Engineer: The target is a bacterial divalent cation tolerance protein. Its site spans helices, strands and loops, mixing acidic side chains with aromatic ones.

The target sequence is: MVAEHVIVTSTTDSEAAAGELAARVIEERLGACAQVVGPVTSVYRWEGEVRTDREWRVEVKTTAGRVAALAERIKQLHGYDLPEVIATPIEGGSAEYLAWVTTESGNGG

The starting binder is an antibody Fv: VH: QVQLVQSGAEVKKPGASVKVSCKAFGYTFLFYKMHWVRQAPGQGLEWVGWIFFLNGDTRYAQKFQGRVTMTRDTSISTAYMELSRLRSDDTAVYYCARRTGFRPSPQRDYWGQGTMVTVSS VL: DIQMTQSPSSVSASVGDRVTIACQASQSVLYNLNWYQQRPGKAPQLLIYKASNLQSGVPSRFSGSGSGTDFTLTINSLQPEDFATYYCQQYYNNVLTFGGGTKLEIK

In silico complex, binder last:
């Protein structure tokens, strides 16, 4: 069972970078809506140490069919060597909103 | 603690190839891109390309596309840059360099000591 | 490829002077710009990252500013150890380009 709609999440190290990433992926019709959320506190283990950083999250609403293209584009635009790019299924929502997400995430757009 | 150690100086004739190595010590390298940068005597810095240790993906500067090949051997934490069809203007010090790759803060660069490649007839 | 135009190519200045070095990208690179210092015979050292953030151990007399296409490195109150070559370097879209460098010489 594969969700038709998803949220693709990435994080950046500045609000300006998050905003540009959001704008670019929407302009290229890789998603219908991108939200910049932050700052968030990121706590993670890296090279044997626990680190704490401030980051900004980008959440892109799109379709399952666009995920591969969107993920590749995020990797190209991102400043990190290994950026977070993950998809979370949208299990439901208003039919009209999800139809709009499908329409605006179109390849021929 | 992080250290990048490069292979020794090379002297080559035009038309030959050179392969420079860069061995990483003191960290887990899989999640980093290794960059190669060169500097001709008295000239500025020039990016050659990068290789991602995890999967071997590469990206090359347009000027070097078709002449450069980057590889790595994860079992010995070593990256390689091979430049073919050498010309005299390929004479330069070649550096490998690593940036902090997973998270941005603080950014840290580690540079190898450089490998002098001399191309002369 | 994104072109980086760095100016001036050299500058002669005295200890205590304020020096400004400019770097212009052929298209927006957002904040994805670093500044490097290189002393003769040495590998480059990161000075400023993300346009304006000082690398650990860099004196506060160094500052970086700008975004998009226009960037500036400023050295307030030049010290003898600051006479070196400076490079800007963009890393937008996982492709790196260096500026041509600015050699800072003692007057």
């Amino acid at each position: 069972m594969v969700a038709e709609h998803v949220i693709v999440t990435s994080t950046t190290d500045s609000e300006a970078a998050a905003g540009e990433l959001a704008a670019r992926v929407i302009e290229e019709r890789l998603g219908a809506c991108a939200q910049v959320v932050g700052p968030v506190t990121s706590v993670y283990r890296w090279e044997g140490e626990v680190r704490t950083d401030r980051e900004w999250r980008v959440e892109v609403k799109t379709t399952a069919g666009r995920v591969a293209a969107l993920a590749e584009r995020i990797k190209q635009l991102h400043g990190y060597d290994l950026p977070e790019v993950i998809a979370t299924p949208i299990e439901g929502g208003s039919a009209e909103y999800l139809a709009w997400v499908t329409t605006e995430s179109g390849n021929g757009g | 603690q992080v250290q990048l150690v490069q292979s020794g100086a090379e002297v080559k004739k035009p038309g030959a190839s050179v392969k420079v190595s860069c061995k990483a010590f003191g960290y887990t390298f899989l999640f980093y891109k290794m960059h190669w940068v060169r500097q001709a005597p008295g000239q500025g810095l020039e990016w050659v390309g990068w290789i991602f240790f995890l999967n071997g993906d590469t990206r090359y500067a347009q000027k070097f596309q078709g002449r450069v090949t980057m590889t790595r051997d994860t079992s010995i934490s070593t990256a390689y840059m091979e430049l073919s069809r050498l010309r005299s203007d390929d004479t330069a010090v070649y550096y490998c360099a690593r940036r902090t790759g997973f998270r941005p803060s603080p950014q840290r660069d580690y540079w190898g000591q450089g490998t002098m490649v001399t191309v002369s007839s | 490829d994104i072109q980086m135009t760095q100016s001036p190519s050299s500058v002669s200045a005295s200890v205590g002077d304020r020096v400004t070095i400019a770097c212009q990208a052929s298209q927006s690179v957002l904040y994805n710009l670093n500044w490097y210092q290189q002393r003769p015979g040495k590998a480059p050292q990161l000075l400023i990252y993300k346009a304006s953030n000082l690398q650990s151990g860099v004196p506060s007399r160094f500052s970086g500013s700008g975004s998009g296409t226009d960037f500036t490195l400023t050295i307030n109150s030049l010290q003898p150890e600051d006479f070196a070559t400076y490079y800007c370097q963009q890393y937008y879209n996982n492709v790196l380009t260096f500026g041509g460098g600015t050699k800072l010489e003692i007057k």

Analyst: All structures and binding outcomes here are computed, not measured. H: and L: mark the binder's heavy and light chains, each numbered sequentially, and target residues have no prefix.

Engineer: Assess whether asparagine in place of L:Leu30, with threonine in place of L:Asn93, damages binding.

Analyst: It doesn't; predicted binding is stable, and the start remains the reference. L:Asn30 trades packing against Glu20 for a hydrogen bond to Ser14 and contact with Ala16, while position 93 still only grazes the target. Hydrogen bonds to Asp81 and Arg24 disappear elsewhere, perhaps offsetting the gains.

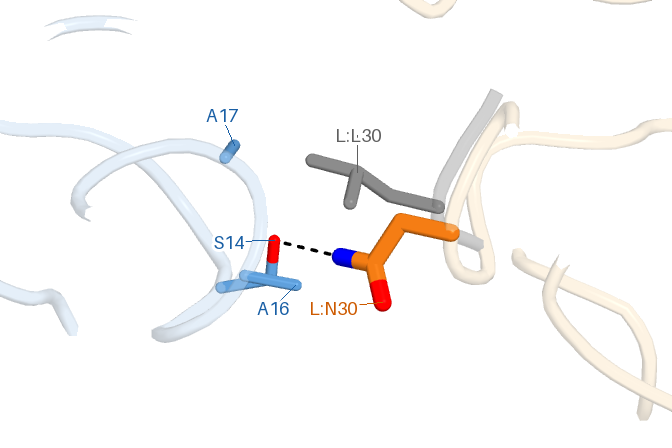
Asparagine (orange) in place of L:Leu30 (gray), with target Ser14, Ala16 and Ala17 (blue). Here and below, any dashes link polar atoms that lie close in one sampled model; the description keeps to bonds found in a majority of the models.

Engineer: Assume asparagine in place of H:Gly101. Is binding predicted to drop?

Analyst: Yes, it's predicted to drop, so glycine stays. Asparagine keeps the backbone pairing with Asp81 and adds hydrogen bonds to Gly79 and Asp81, but H:Lys33 loses its own bond to Asp81. The loop may accommodate glycine more easily.

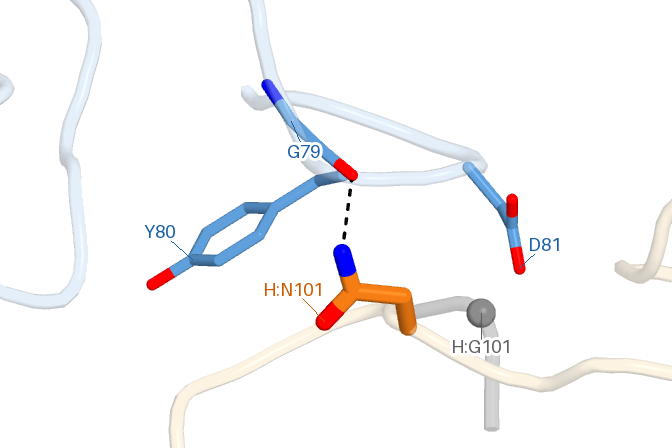
Asparagine in place of H:Gly101, with Gly79, Tyr80 and Asp81.

Engineer: What would you expect from tyrosine in place of L:Asn93?

Analyst: Expect stronger binding, probably; this mutant becomes the reference. Asparagine only brushes the target, whereas tyrosine rests against Leu77 and hydrogen-bonds to Arg24, which L:Tyr92 releases. A long ring with a polar tip seems to suit both neighbours.

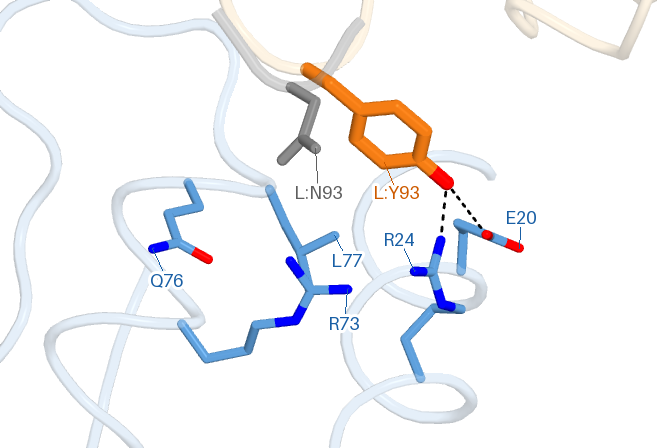
Tyrosine in place of L:Asn93, with Arg24, Gln76 and Leu77.

Engineer: With arginine in place of H:Pro104, alanine in place of H:Pro106 and lysine in place of L:Tyr92, would the complex be more or less stable?

Analyst: More stable, as modelled, and all three carry forward. Neither proline has a steady contact in the reference; now H:Arg104 grazes Asp53 and H:Ala106 lies against Arg51. L:Lys92 turns a faint contact with Glu20 into a salt bridge, and L:Asn94 gains hydrogen bonds to the target backbone. Charge pairing plausibly helps, but no substitution is isolated.

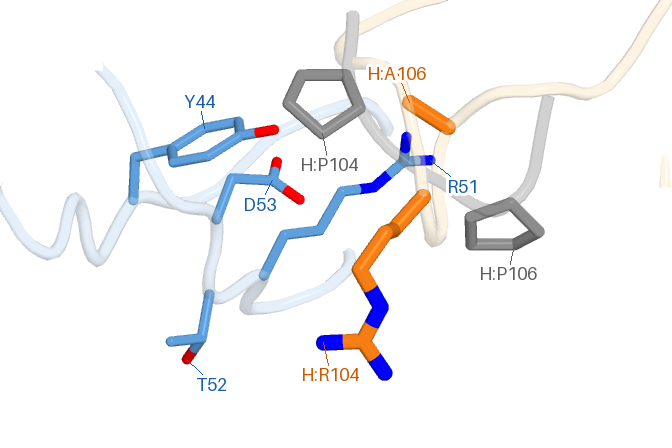
Arginine in place of H:Pro104 and alanine in place of H:Pro106, with Arg51 and Asp53.

Engineer: Would a mutant with asparagine in place of H:Thr28 and phenylalanine in place of L:Leu33 be preferred?

Analyst: No, the reference is predicted to bind better. Neither position steadily touches the target, before or after. H:Tyr27 and H:Phe29 lose packing while H:Tyr32 gains contacts, suggesting an indirect effect on loop shape.

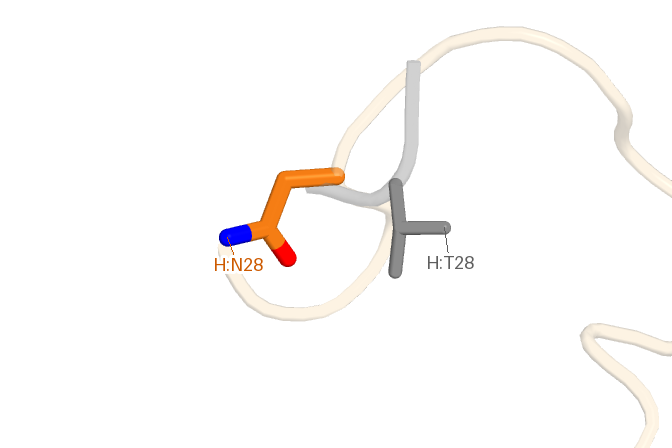
Asparagine in place of H:Thr28, with no target residue close enough to draw.

Engineer: Assess whether asparagine in place of H:Tyr27, valine in place of H:Phe29 and tyrosine in place of H:Ser105 damage binding.

Analyst: They do; predicted binding suffers, and the reference stands. The two original rings cover Trp46, Glu47 and Gly48, while their smaller replacements reach only Glu47. H:Tyr105 skims Gly79, where serine has no steady contact. Lost aromatic packing is a possible cause.

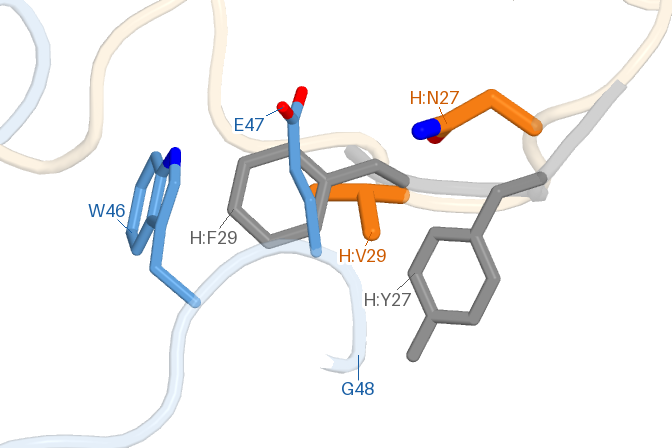
Valine in place of H:Phe29 and asparagine in place of H:Tyr27, with Trp46, Glu47 and Gly48.

Engineer: Assume asparagine in place of H:Thr100 and aspartate in place of L:Tyr31. Is binding predicted to drop?

Analyst: No, it's predicted to rise, and both join the reference. Position 100 gives up its contact with Glu47, and position 31 goes from no steady contact to brushing Ser14. The benefit may arise nearby, as H:Arg103 meets Tyr44 and H:Ser105 hydrogen-bonds to Asp53. Neither substitution can be credited alone.

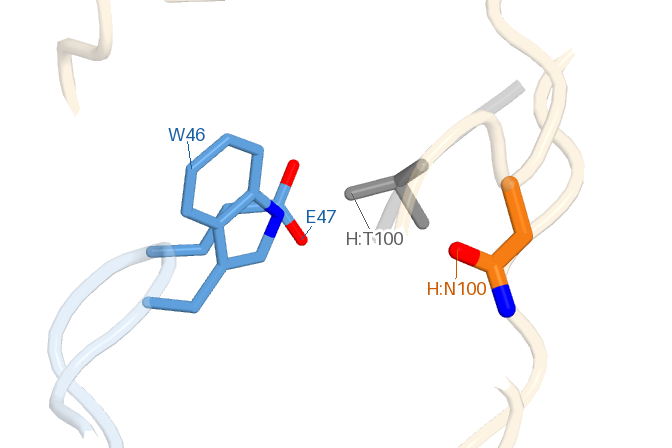
Asparagine in place of H:Thr100, with Trp46 and Glu47.

Engineer: What would you expect from tyrosine in place of H:Phe29 and lysine in place of H:Arg104?

Analyst: Expect roughly unchanged binding, so neither is kept. Lysine grazes Asp53 as arginine does. Tyrosine loses phenylalanine's contacts with Trp46 and Glu47, but H:Ala106 now meets Trp46, which may compensate.

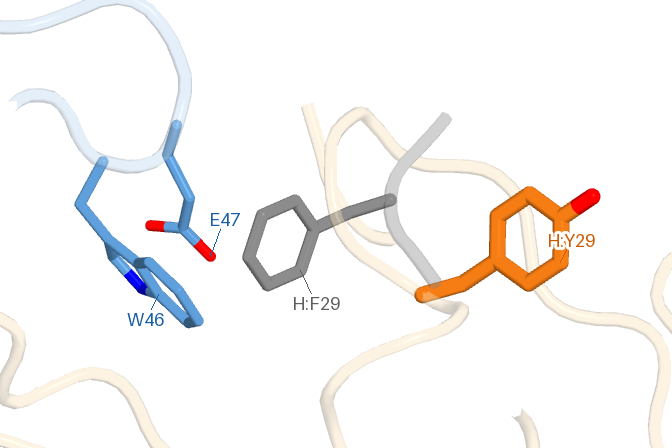
Tyrosine in place of H:Phe29, with Trp46 and Glu47.

Engineer: With lysine in place of H:Arg98, would the complex be more or less stable?

Analyst: Less stable, by prediction, so arginine stays. Both form a salt bridge with Glu47, but with lysine, H:Phe29 loses its packing and H:Tyr27 leaves Gly48. Arginine's broad, flat tip may organize this region in a way that charge alone cannot.

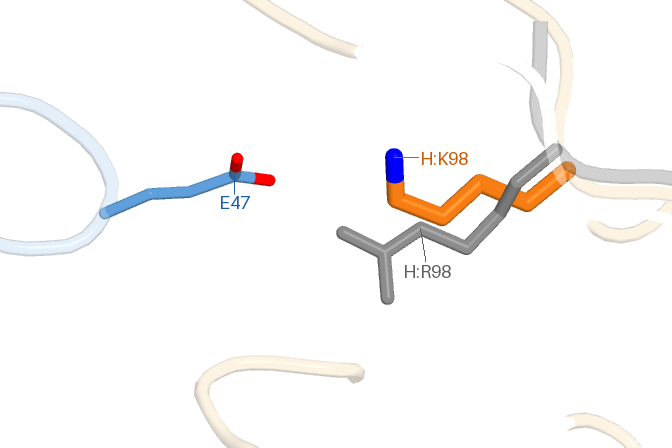
Lysine in place of H:Arg98, with Glu47.

Engineer: Would lysine in place of H:Phe52, asparagine in place of H:Tyr110 and leucine in place of L:Tyr93 be preferred?

Analyst: No, the reference is predicted to bind far better. Leucine keeps the Leu77 contact but cannot hydrogen-bond to Arg24. Positions 52 and 110 lose faint contacts with Leu82 and Glu47 respectively, and H:Phe29 disengages. Any of these could contribute.

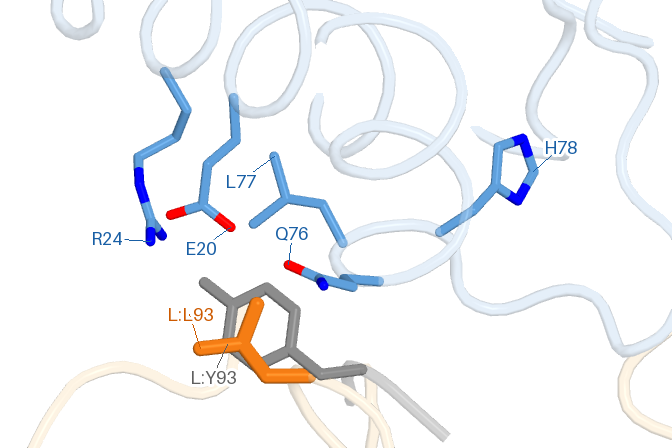
Leucine in place of L:Tyr93, with Arg24 and Leu77.

Engineer: Assess whether valine in place of L:Leu30 damages binding.

Analyst: It does; computed binding suffers, and leucine stays. Leucine lies across Ala16, Ala17 and Glu20, which the shorter valine hardly reaches. Valine also lacks the polar group that may have compensated in the earlier asparagine mutant.

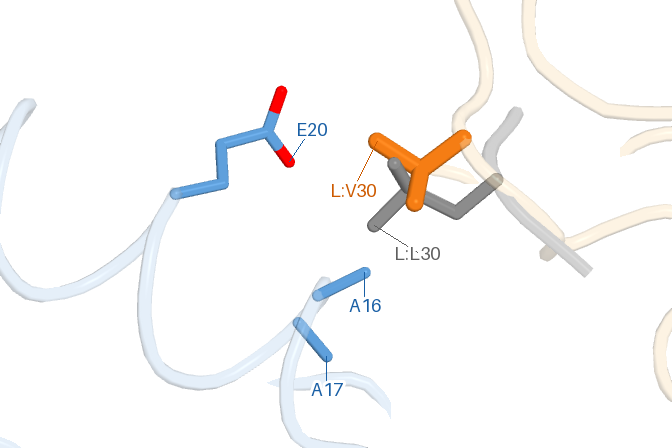
Valine in place of L:Leu30, with Ala16, Ala17 and Glu20.

Engineer: Assume valine in place of H:Phe102. Is binding predicted to drop?

Analyst: No, it's predicted to stay level, and the reference is unchanged. Phenylalanine contacts Tyr44, Trp46 and Tyr80, whereas valine keeps only Trp46, and H:Ser105 loses its bonds to Asp53. The contacts don't explain this tolerance.

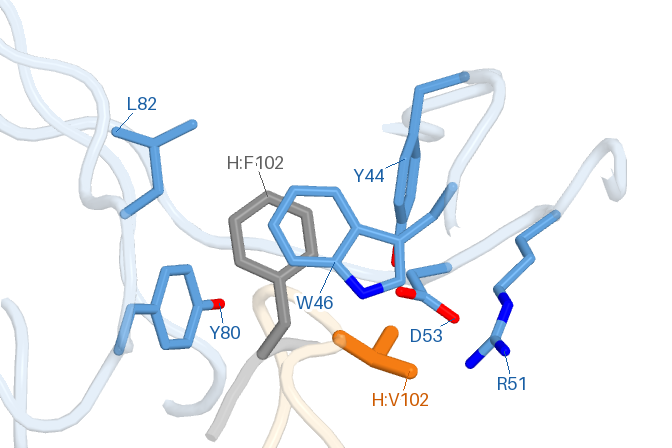
Valine in place of H:Phe102, with Tyr44, Trp46 and Tyr80.

Engineer: What would you expect from arginine in place of H:Phe52 and lysine in place of H:Arg108?

Analyst: Expect much weaker binding, most likely; neither is kept. H:Arg52 hydrogen-bonds to the backbone of Asp81, a residue phenylalanine only brushes. However, H:Lys108 loses the salt bridges to Glu47 and Glu49, and H:Phe29 disengages. The lost bridges may matter, though a positive charge at 52 could also be costly.

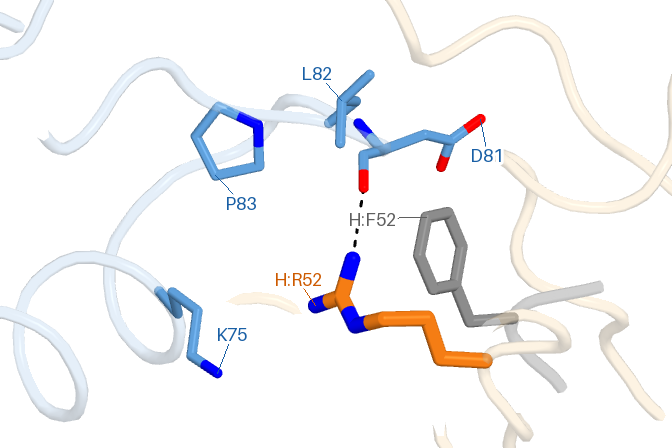
Arginine in place of H:Phe52, with Asp81 and Leu82.

Engineer: With lysine in place of H:Arg103 and proline in place of H:Arg108, would the complex be more or less stable?

Analyst: Less stable, as modelled, so the reference holds. H:Lys103 preserves the salt bridge to Glu55 but no longer reaches Ser42 or Asp53. Uncharged proline forfeits the bridges to Glu47 and Glu49, and H:Ser105 releases Asp53. The two effects can't be separated.

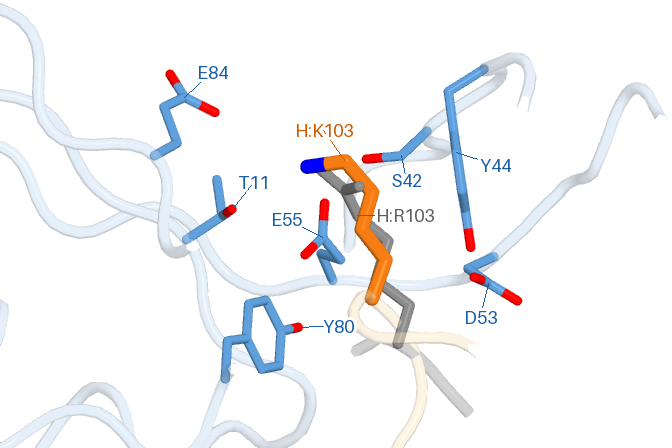
Lysine in place of H:Arg103, with Tyr44, Glu55 and Tyr80.

Engineer: Would proline in place of H:Arg104, restoring the starting residue, be preferred?

Analyst: No; neither is predicted to bind better, so arginine stays. Proline rests against Asp13 instead of grazing Asp53. This suggests that the earlier triple mutant owes its gain more to H:Ala106, L:Lys92 or both.

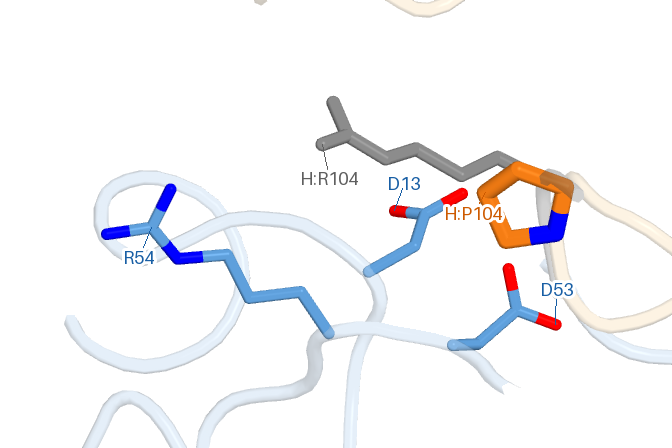
Proline in place of H:Arg104, with Asp13 and Asp53.

Engineer: Which design is best overall?

Analyst: The current reference, predicted to bind far better than the start. It carries H:Asn100, H:Arg104, H:Ala106, L:Asp31, L:Lys92 and L:Tyr93.

Its sequence is: VH: QVQLVQSGAEVKKPGASVKVSCKAFGYTFLFYKMHWVRQAPGQGLEWVGWIFFLNGDTRYAQKFQGRVTMTRDTSISTAYMELSRLRSDDTAVYYCARRNGFRRSAQRDYWGQGTMVTVSS VL: DIQMTQSPSSVSASVGDRVTIACQASQSVLDNLNWYQQRPGKAPQLLIYKASNLQSGVPSRFSGSGSGTDFTLTINSLQPEDFATYYCQQYKYNVLTFGGGTKLEIK

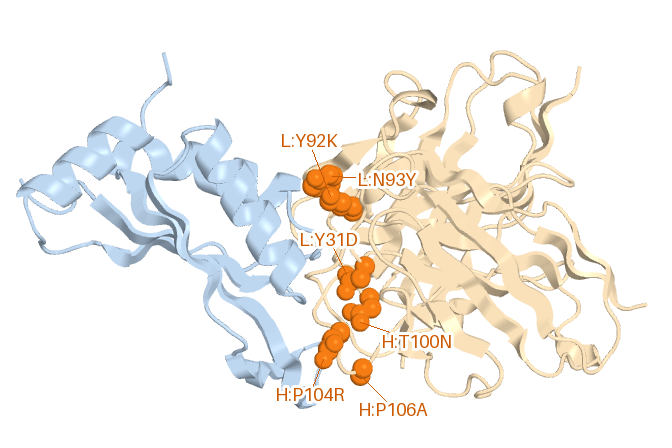
The final complex, with the target pale blue, the binder pale orange and the changed side chains as orange spheres.

Engineer: What does this target want from a binder?

Analyst: The predictions favor positive side chains facing its glutamates: H:Arg98 at Glu47, H:Arg108 at Glu47 and Glu49, H:Arg103 at Glu55 and L:Lys92 at Glu20. Of these, only H:Arg98 is examined alone. Along the helices they favor reach, with L:Leu30 spanning Ala16 to Glu20 and L:Tyr93 offering a ring to Leu77 and a hydrogen bond to Arg24. Aromatic H:Tyr27, H:Phe29 and H:Phe31 cover the Trp46 region, while H:Gly101 pairs with the backbone of Asp81.

H:Phe102 tolerates valine, and H:Arg104 tolerates proline. The predictions argue against shortening L:Leu30 to valine, enlarging H:Gly101 to asparagine or assuming that lysine can stand in for arginine. Less certainly, since the evidence comes from combined substitutions, they disfavor a positive charge in place of H:Phe52 and shrinking H:Tyr27 and H:Phe29 together.